Interviewer: How does a small protein hold on to a sheet of hydrophobic side chains bordered by charged loops? That is the problem at this site on a cupin domain-containing protein from Bacillota.

The target sequence: MNENRELDGIHFLFPVGEKTPAKSQKSFTGGDVYHFMFIPHESKLNCPLGNVTYTPGSRNSWHAHPGLQVLLITYGRGWYQEEGKEPRELHAGDYVVVEPGVRHWHGAAKDSYMAQLGFVANCPENSTLTYEHVSDEEYNKLP

The starting minibinder: SIEKLKEVIYQLEEFIEEAKELLAEAESGDGNDEEVRILRALIAYLLRAKRKLERELRESEEEERRRR

Predicted complex (target, then binder):
């Protein structure tokens, strides 16, 4: 297990893991994002459990899953937004449940890291539909 | 929804059981002290999250019964 829980002087609750590889750059923008897998996709559960750490300004692209997605926020401040709705501010202790097929994004606030445990229930590998990045123009309207 | 909360609680239960198995392996000498601490923290966090969602489920079920 990569046990490192420190990033940029912050001591996170769970290991930070590795920086998102270049092949995944379609899925993230605005800064570095780190992934640590507690339960890998290859597990007998057929449902991975990951810890994702977002640096300030970093966020997912708009995306959707065919299964139910759950985010458990463990640190900091961030944003979650469903297509056509107002953004929701996230804080440590919050959780988000995203219905299958709902276009949304999530990520850190511009002045804070955000960390989350995340999973997508009963979802085939590589079934995420990824759309456009959340532009700097739209993102920077948020506090 | 009630069904969505039940699905999340079920998945959390599965993660908790897997994390306990990983912890047992780490405690038997395959892991180190820091891995043991991290896995214990994970189990504790998942249990707290599950309990929070179970409370929300009960409240949702009570609300549905009042509406008929």
């Amino acid at each position: 297990m990569n046990e490192n829980r420190e990033l940029d002087g912050i001591h996170f609750l769970f290991p930070v893991g590795e920086k998102t590889p270049a092949k995944s750059q379609k899925s993230f923008t605005g800064g570095d994002v780190y992934h640590f897998m507690f339960i890998p996709h290859e597990s007998k559960l057929n449902c991975p459990l990951g810890n994702v750490t977002y640096t300030p300004g970093s966020r997912n692209s708009w995306h959707a899953h065919p299964g139910l997605q759950v985010l458990l926020i463990t640190y900091g401040r961030g944003w979650y937004q469903e297509e056509g709705k107002e953004p929701r501010e996230l804080h440590a202790g919050d959780y988000v449940v995203v219905e299958p097929g709902v276009r949304h994004w999530h990520g850190a606030a511009k002045d804070s890291y955000m960390a989350q445990l995340g999973f997508v229930a009963n979802c085939p590998e590589n079934s995420t539909l990824t759309y456009e990045h959340v532009s700097d123009e739209e993102y920077n309207k948020l506090p | 929804s009630i069904e969505k909360l039940k699905e999340v609680i079920y998945q959390l239960e599965e993660f908790i059981e897997e994390a306990k198995e990983l912890l047992a392996e780490a405690e038997s000498g395959d892991g180190n002290d820091e891995e043991v601490r991290i896995l214990r923290a994970l189990i504790a966090y998942l249990l707290r999250a599950k309990r929070k969602l179970e409370r929300e489920l009960r409240e949702s079920e009570e609300e549905e019964r009042r509406r008929r």

Designer: It lays two helices across the strands, with polar residues toward the edges. Every structure and every effect on binding here is a computational prediction, not a measurement. Edited residues always belong to the binder, and each trial is compared with the reference, the best design so far.

Interviewer: We begin with E14L and A41D. E14, in helix 1, rests on target L45, while A41, in helix 2, grazes target F14. Is the prediction a gain, a loss or no change?

Designer: A gain, and both edits enter the reference. D41 forms a salt bridge with target R5, whereas L14 only brushes target L45. The new charge pair is the likelier cause, though the edits come together and other contacts shift.

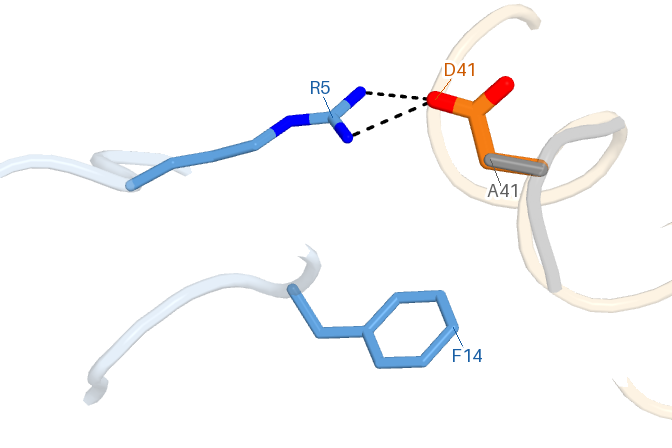
A41D beside target R5 and F14, with the old side chain gray, the new one orange and target residues blue. These views use one predicted model apiece and draw its polar contacts as dashes; a bond that most other predictions lack is treated as absent in the text.

Interviewer: Now K4G and L46G. K4, in helix 1, packs against target L68 and pairs with target E99. L46, in helix 2, lightly contacts target L49 and L117. Does this raise, lower or preserve predicted binding?

Designer: It lowers it sharply, leaving no reliable pose. Glycine removes side-chain packing and favors flexibility, so placing one in each helix may destabilize the binder itself.

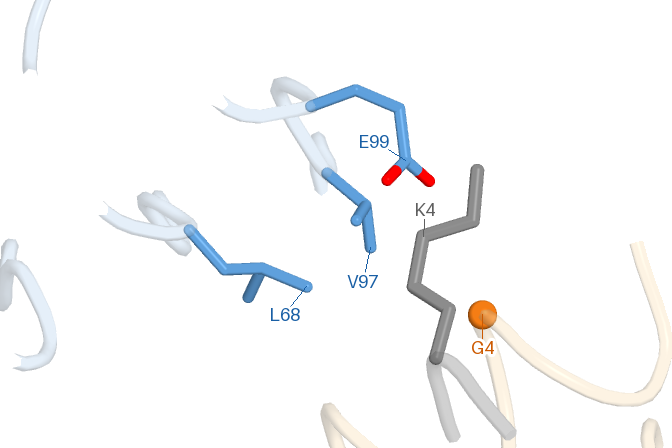
K4G with target L68, V97 and E99.

Interviewer: L12, in helix 1, just reaches target F119, and E35, in helix 2, lies near the like-charged target E3. Suppose I claim L12M with E35L binds better. Do the predictions agree?

Designer: No, they make it far worse, with no dependable placement on the target. Removing a repulsion sounds helpful, but the contacts don't explain this result.

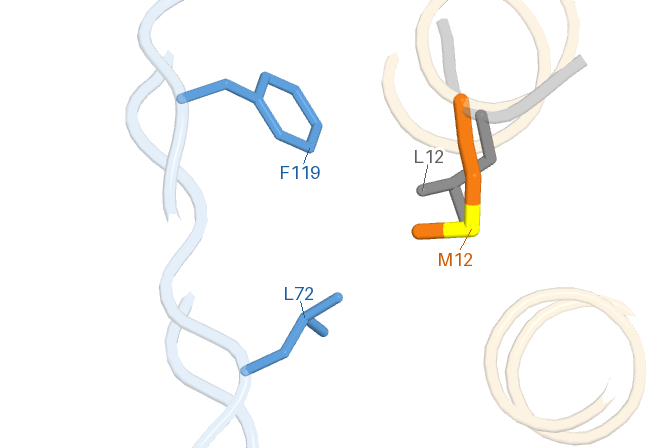
L12M, overlaid on the earlier pose, with target L72 and F119.

Interviewer: Take L22I and K52R. L22, in helix 1, skims target F38, and K52, in helix 2, hydrogen-bonds to the backbone of target G93. Gain, loss or no change?

Designer: A large predicted loss. I22 has no stable contact, R52 lands near the positive target R5, and binder E18 loses its salt bridge to target K44. Position 52 has a quite different neighbor, which suggests the binder has shifted. Which edit is responsible is unclear.

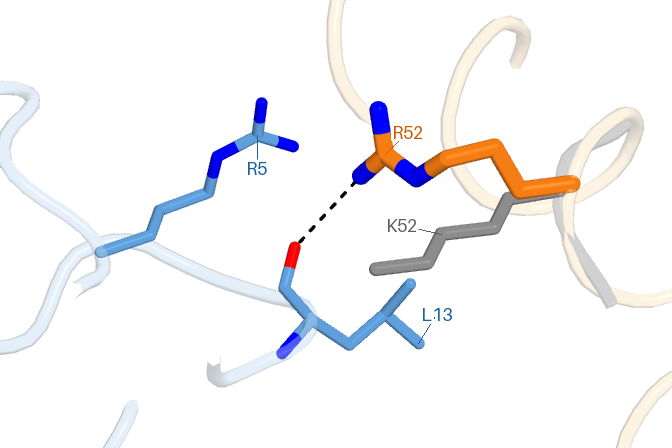
K52R with target R5 and L13, the old binder overlaid on the new pose.

Interviewer: What do N32Y and E34D do to binding? N32, in the connecting loop, hydrogen-bonds to target E3. E34, in helix 2, packs on E3 and pairs with target R5.

Designer: They lower it, by prediction. Y32 finds no lasting partner, and D34 loses the salt bridge while sitting near E3's negative charge. Aspartate is probably too short to reach the arginine, and the lost hydrogen bond may add to the cost.

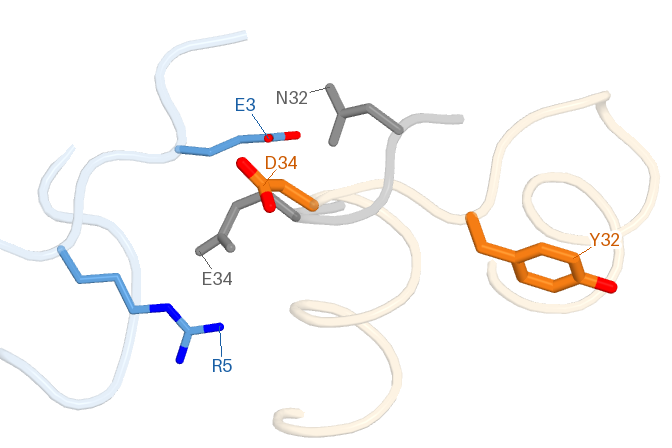
E34D and N32Y with target E3 and R5.

Interviewer: D41 pairs with target R5, and L53, further along helix 2, leans on target Y95. My claim is that D41E with L53F improves binding. Agree?

Designer: Disagree; it is predicted to be about equal, so the reference stays. E41 keeps the salt bridge, suggesting either acid serves. F53 spreads over target L72, Y95 and V97, yet the extra contact brings no net benefit in this pair.

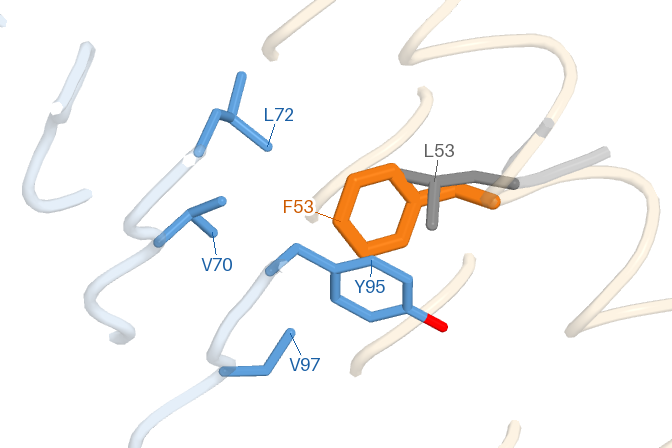
L53F with target V70, L72, Y95 and V97.

Interviewer: Next come E34V and D41K, changing two helix 2 acids that pair with target R5. Gain, loss or no change?

Designer: A heavy computed loss. V34 still touches target E3, but both salt bridges vanish. K41 packs on target L13 and F14 and hydrogen-bonds to the L13 backbone, yet it puts positive charge beside R5. Those new contacts apparently cannot replace charge complementarity.

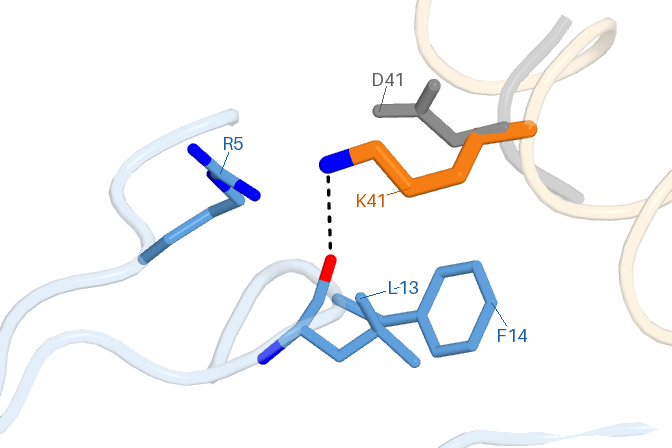
D41K with target R5, L13 and F14.

Interviewer: In helix 1, L12 has only glancing contact with target F119, as L14 does with target L45. Do L12I and L14Y raise, lower or preserve binding?

Designer: They roughly preserve modelled binding and aren't kept. I12 settles against F119 and Y14 against target C47, but binder Q11 leaves C47, and binder K4 and F15 also lose some packing. It looks like an even trade.

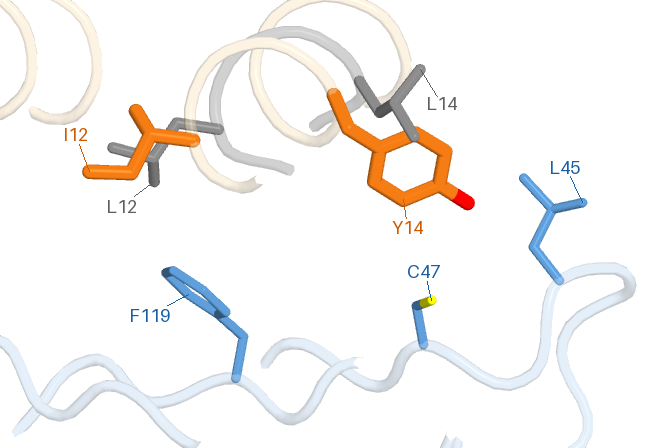
L14Y and L12I with target L45, C47 and F119.

Interviewer: E35 sits near target E3, while L42, midway along helix 2, nestles among target F14, F38, L49 and L117. I propose that E35D with L42M binds better.

Designer: The prediction disagrees: it is far worse, with no convincing pose. Methionine may fit that hydrophobic cluster poorly, and aspartate is a weaker helix former. Both trials replacing E35 fare badly, but each includes another edit.

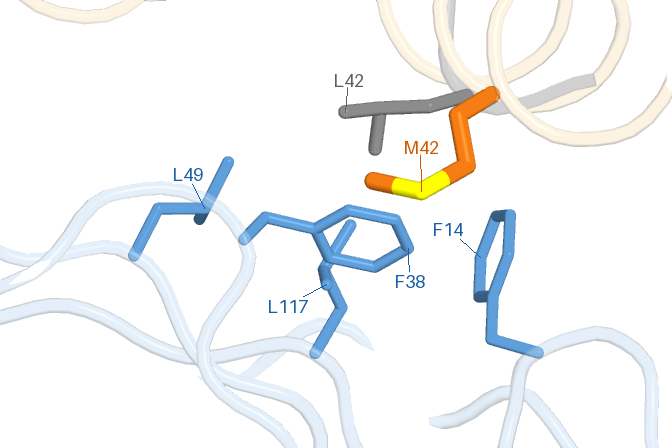
L42M, overlaid on the earlier pose, with target F14, F38, L49 and L117.

Interviewer: Consider L22M and Y45F. L22 grazes target F38, and Y45, in helix 2, lies against target L13, F14, L72, T74 and L117. Gain, loss or no change?

Designer: A predicted gain, so both carry forward. F45 keeps the same neighbors, and M22 lightly touches target F38 and I39. A ring without a hydroxyl may suit this mostly nonpolar patch better, though M22 could contribute. The gain comes despite binder L42 losing contact with target L49 and L117.

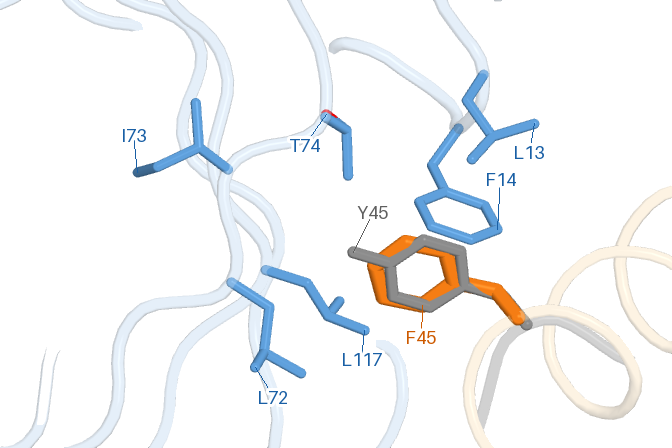
Y45F with target L13, F14, L72, I73, T74 and L117.

Interviewer: K4 now packs on target L68 and E99. E56, late in helix 2, packs on target Y95 and hydrogen-bonds to it. Which way do K4S and E56D move binding?

Designer: They raise it in the prediction, giving a new reference. S4 keeps L68 and hydrogen-bonds to E99, as does the backbone of binder S1. D56 retains both interactions with Y95. Shorter polar side chains may make these bonds with less flexibility to lose, and the earlier glycine result evidently doesn't mean lysine is required.

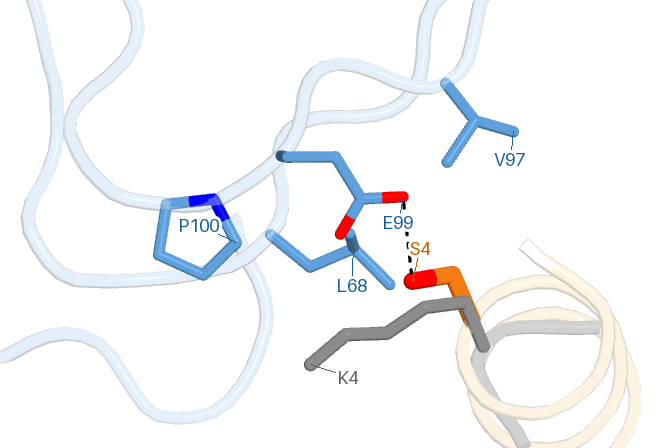
K4S with target L68, V97, E99 and P100.

Interviewer: In helix 1, V8 sits on target V70 and V97, and Q11 on target C47 and F119. Would you agree that V8T with Q11F makes a better binder?

Designer: No, it is predicted to be much worse, and its placement becomes uncertain. Threonine brings a hydroxyl to a hydrophobic surface, and phenylalanine may be too bulky for glutamine's space. Either could be responsible.

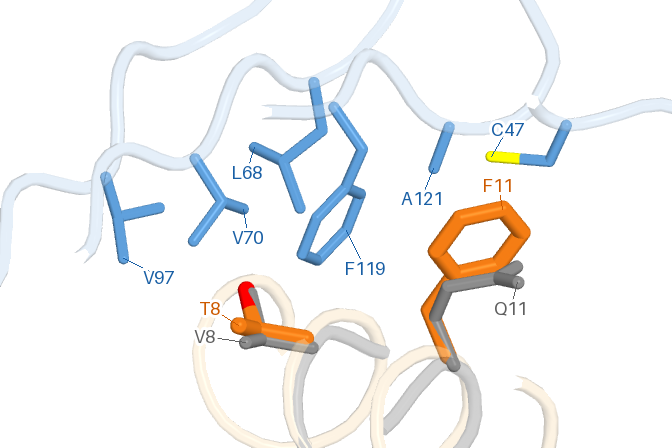
Q11F and V8T, overlaid on the earlier pose, with target C47, L68, V70, V97, F119 and A121.

Interviewer: What about E7V and D56M? E7, in helix 1, touches target L68 and hydrogen-bonds to target N122, while D56 bonds to target Y95. Gain, loss or no change?

Designer: A computed loss. V7 keeps the L68 contact but cannot make the hydrogen bond, and M56 has no consistent contact. These edge positions seem to benefit from polar groups.

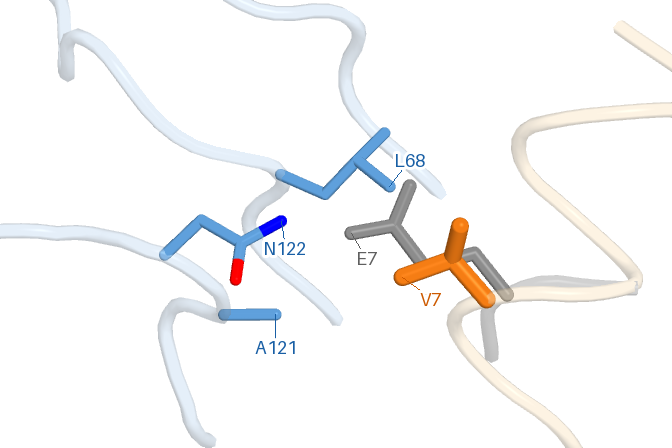
E7V with target L68, A121 and N122.

Interviewer: E18, in helix 1, packs against target I39 and L45, and binder L39, in helix 2, against target M1. Do E18K and L39M raise, lower or preserve binding?

Designer: Predicted binding is about the same, and the reference stands. K18 keeps the packing, probably because lysine also has a hydrocarbon stem. M39 switches to target F38, and binder E21 loses its salt bridge with target K44 at no evident net cost.

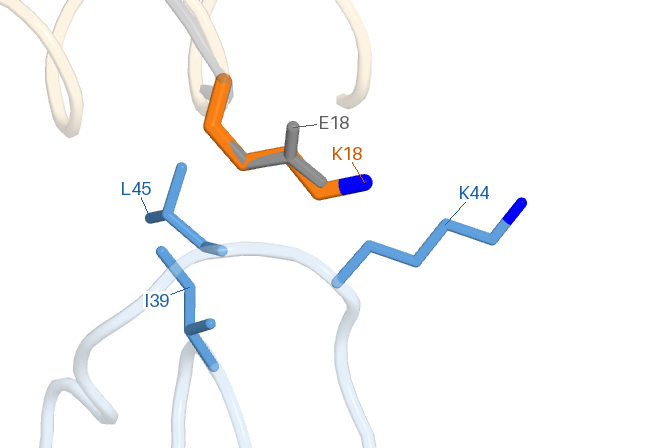
E18K with target I39, K44 and L45.

Interviewer: K52 and L53 both rest on target Y95. Say I claim K52R with L53I is an improvement.

Designer: I disagree; it computes as about equal and isn't adopted. Both residues keep Y95, and R52 adds a hydrogen bond to the backbone of target G93. Arginine is tolerated here, so its earlier poor showing may reflect L22I or the different reference.

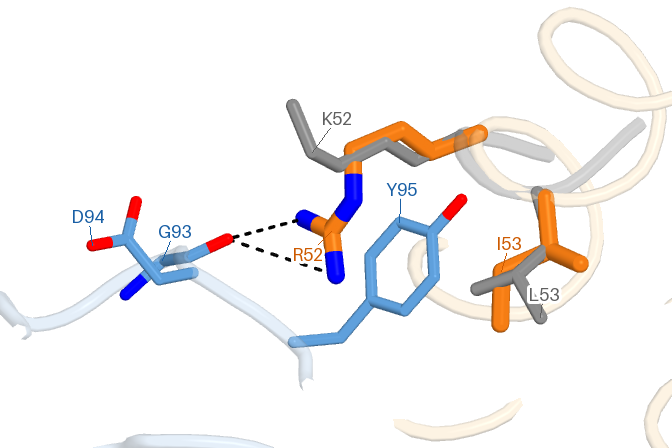
K52R and L53I with target G93, D94 and Y95.

Interviewer: Then I38V and D56F. I38, in helix 2, fits among target M1, E3, R5, P15 and F38, and D56 hydrogen-bonds to target Y95. Gain, loss or no change?

Designer: A large predicted loss, without a trustworthy pose. Valine may underfill the space isoleucine occupies, while phenylalanine cannot supply aspartate's hydrogen bond. Their effects can't be separated.

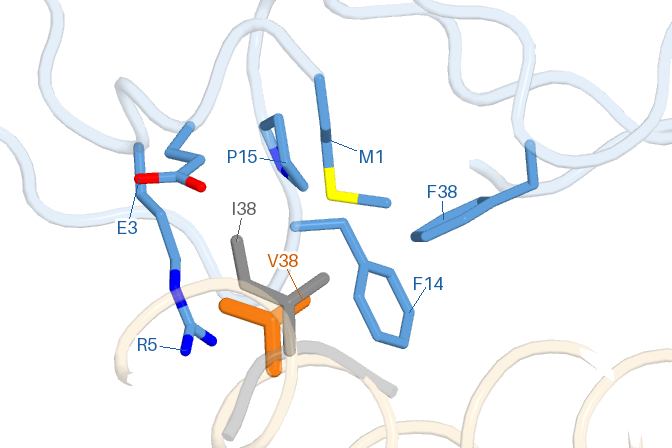
I38V, overlaid on the earlier pose, with target M1, E3, R5, F14, P15 and F38.

Interviewer: Which design comes out best overall?

Designer: The one carrying K4S, E14L, L22M, A41D, Y45F and E56D. It is predicted to bind far better than the start, with a confidently modelled interface.

Its sequence: SIESLKEVIYQLELFIEEAKEMLAEAESGDGNDEEVRILRDLIAFLLRAKRKLERDLRESEEEERRRR

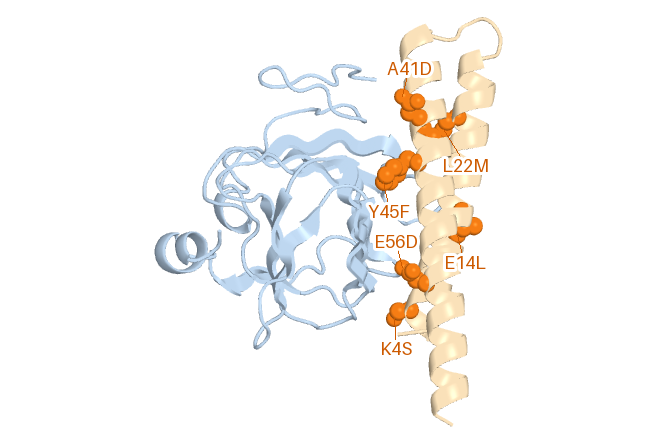
The final complex, with the target pale blue, the binder pale orange and side chains that differ from the start as orange spheres.

Interviewer: So what does this target want from a binder?

Designer: The predictions favor a closely fitted hydrophobic center: binder V8 and F15 on helix 1, and I38, L42 and F45 on helix 2. F15 is never edited, so its role rests on contacts alone.

Around that center, they favor acids facing target R5, with glutamate at binder position 34 and either acid at 41. They also favor hydrogen-bonding side chains at the edges: binder S4 to target E99, E7 to N122, N32 to E3 and D56 to Y95. Binder positions 14, 18, 52 and 53 appear more forgiving.

They disfavor glycines within the helices, positive charge beside target R5, bulk at binder position 11 and hydrophobic residues at 56. Even modest changes at binder 8, 35, 38 and 42 deserve caution. Because the edits come in pairs, each preference remains an inference.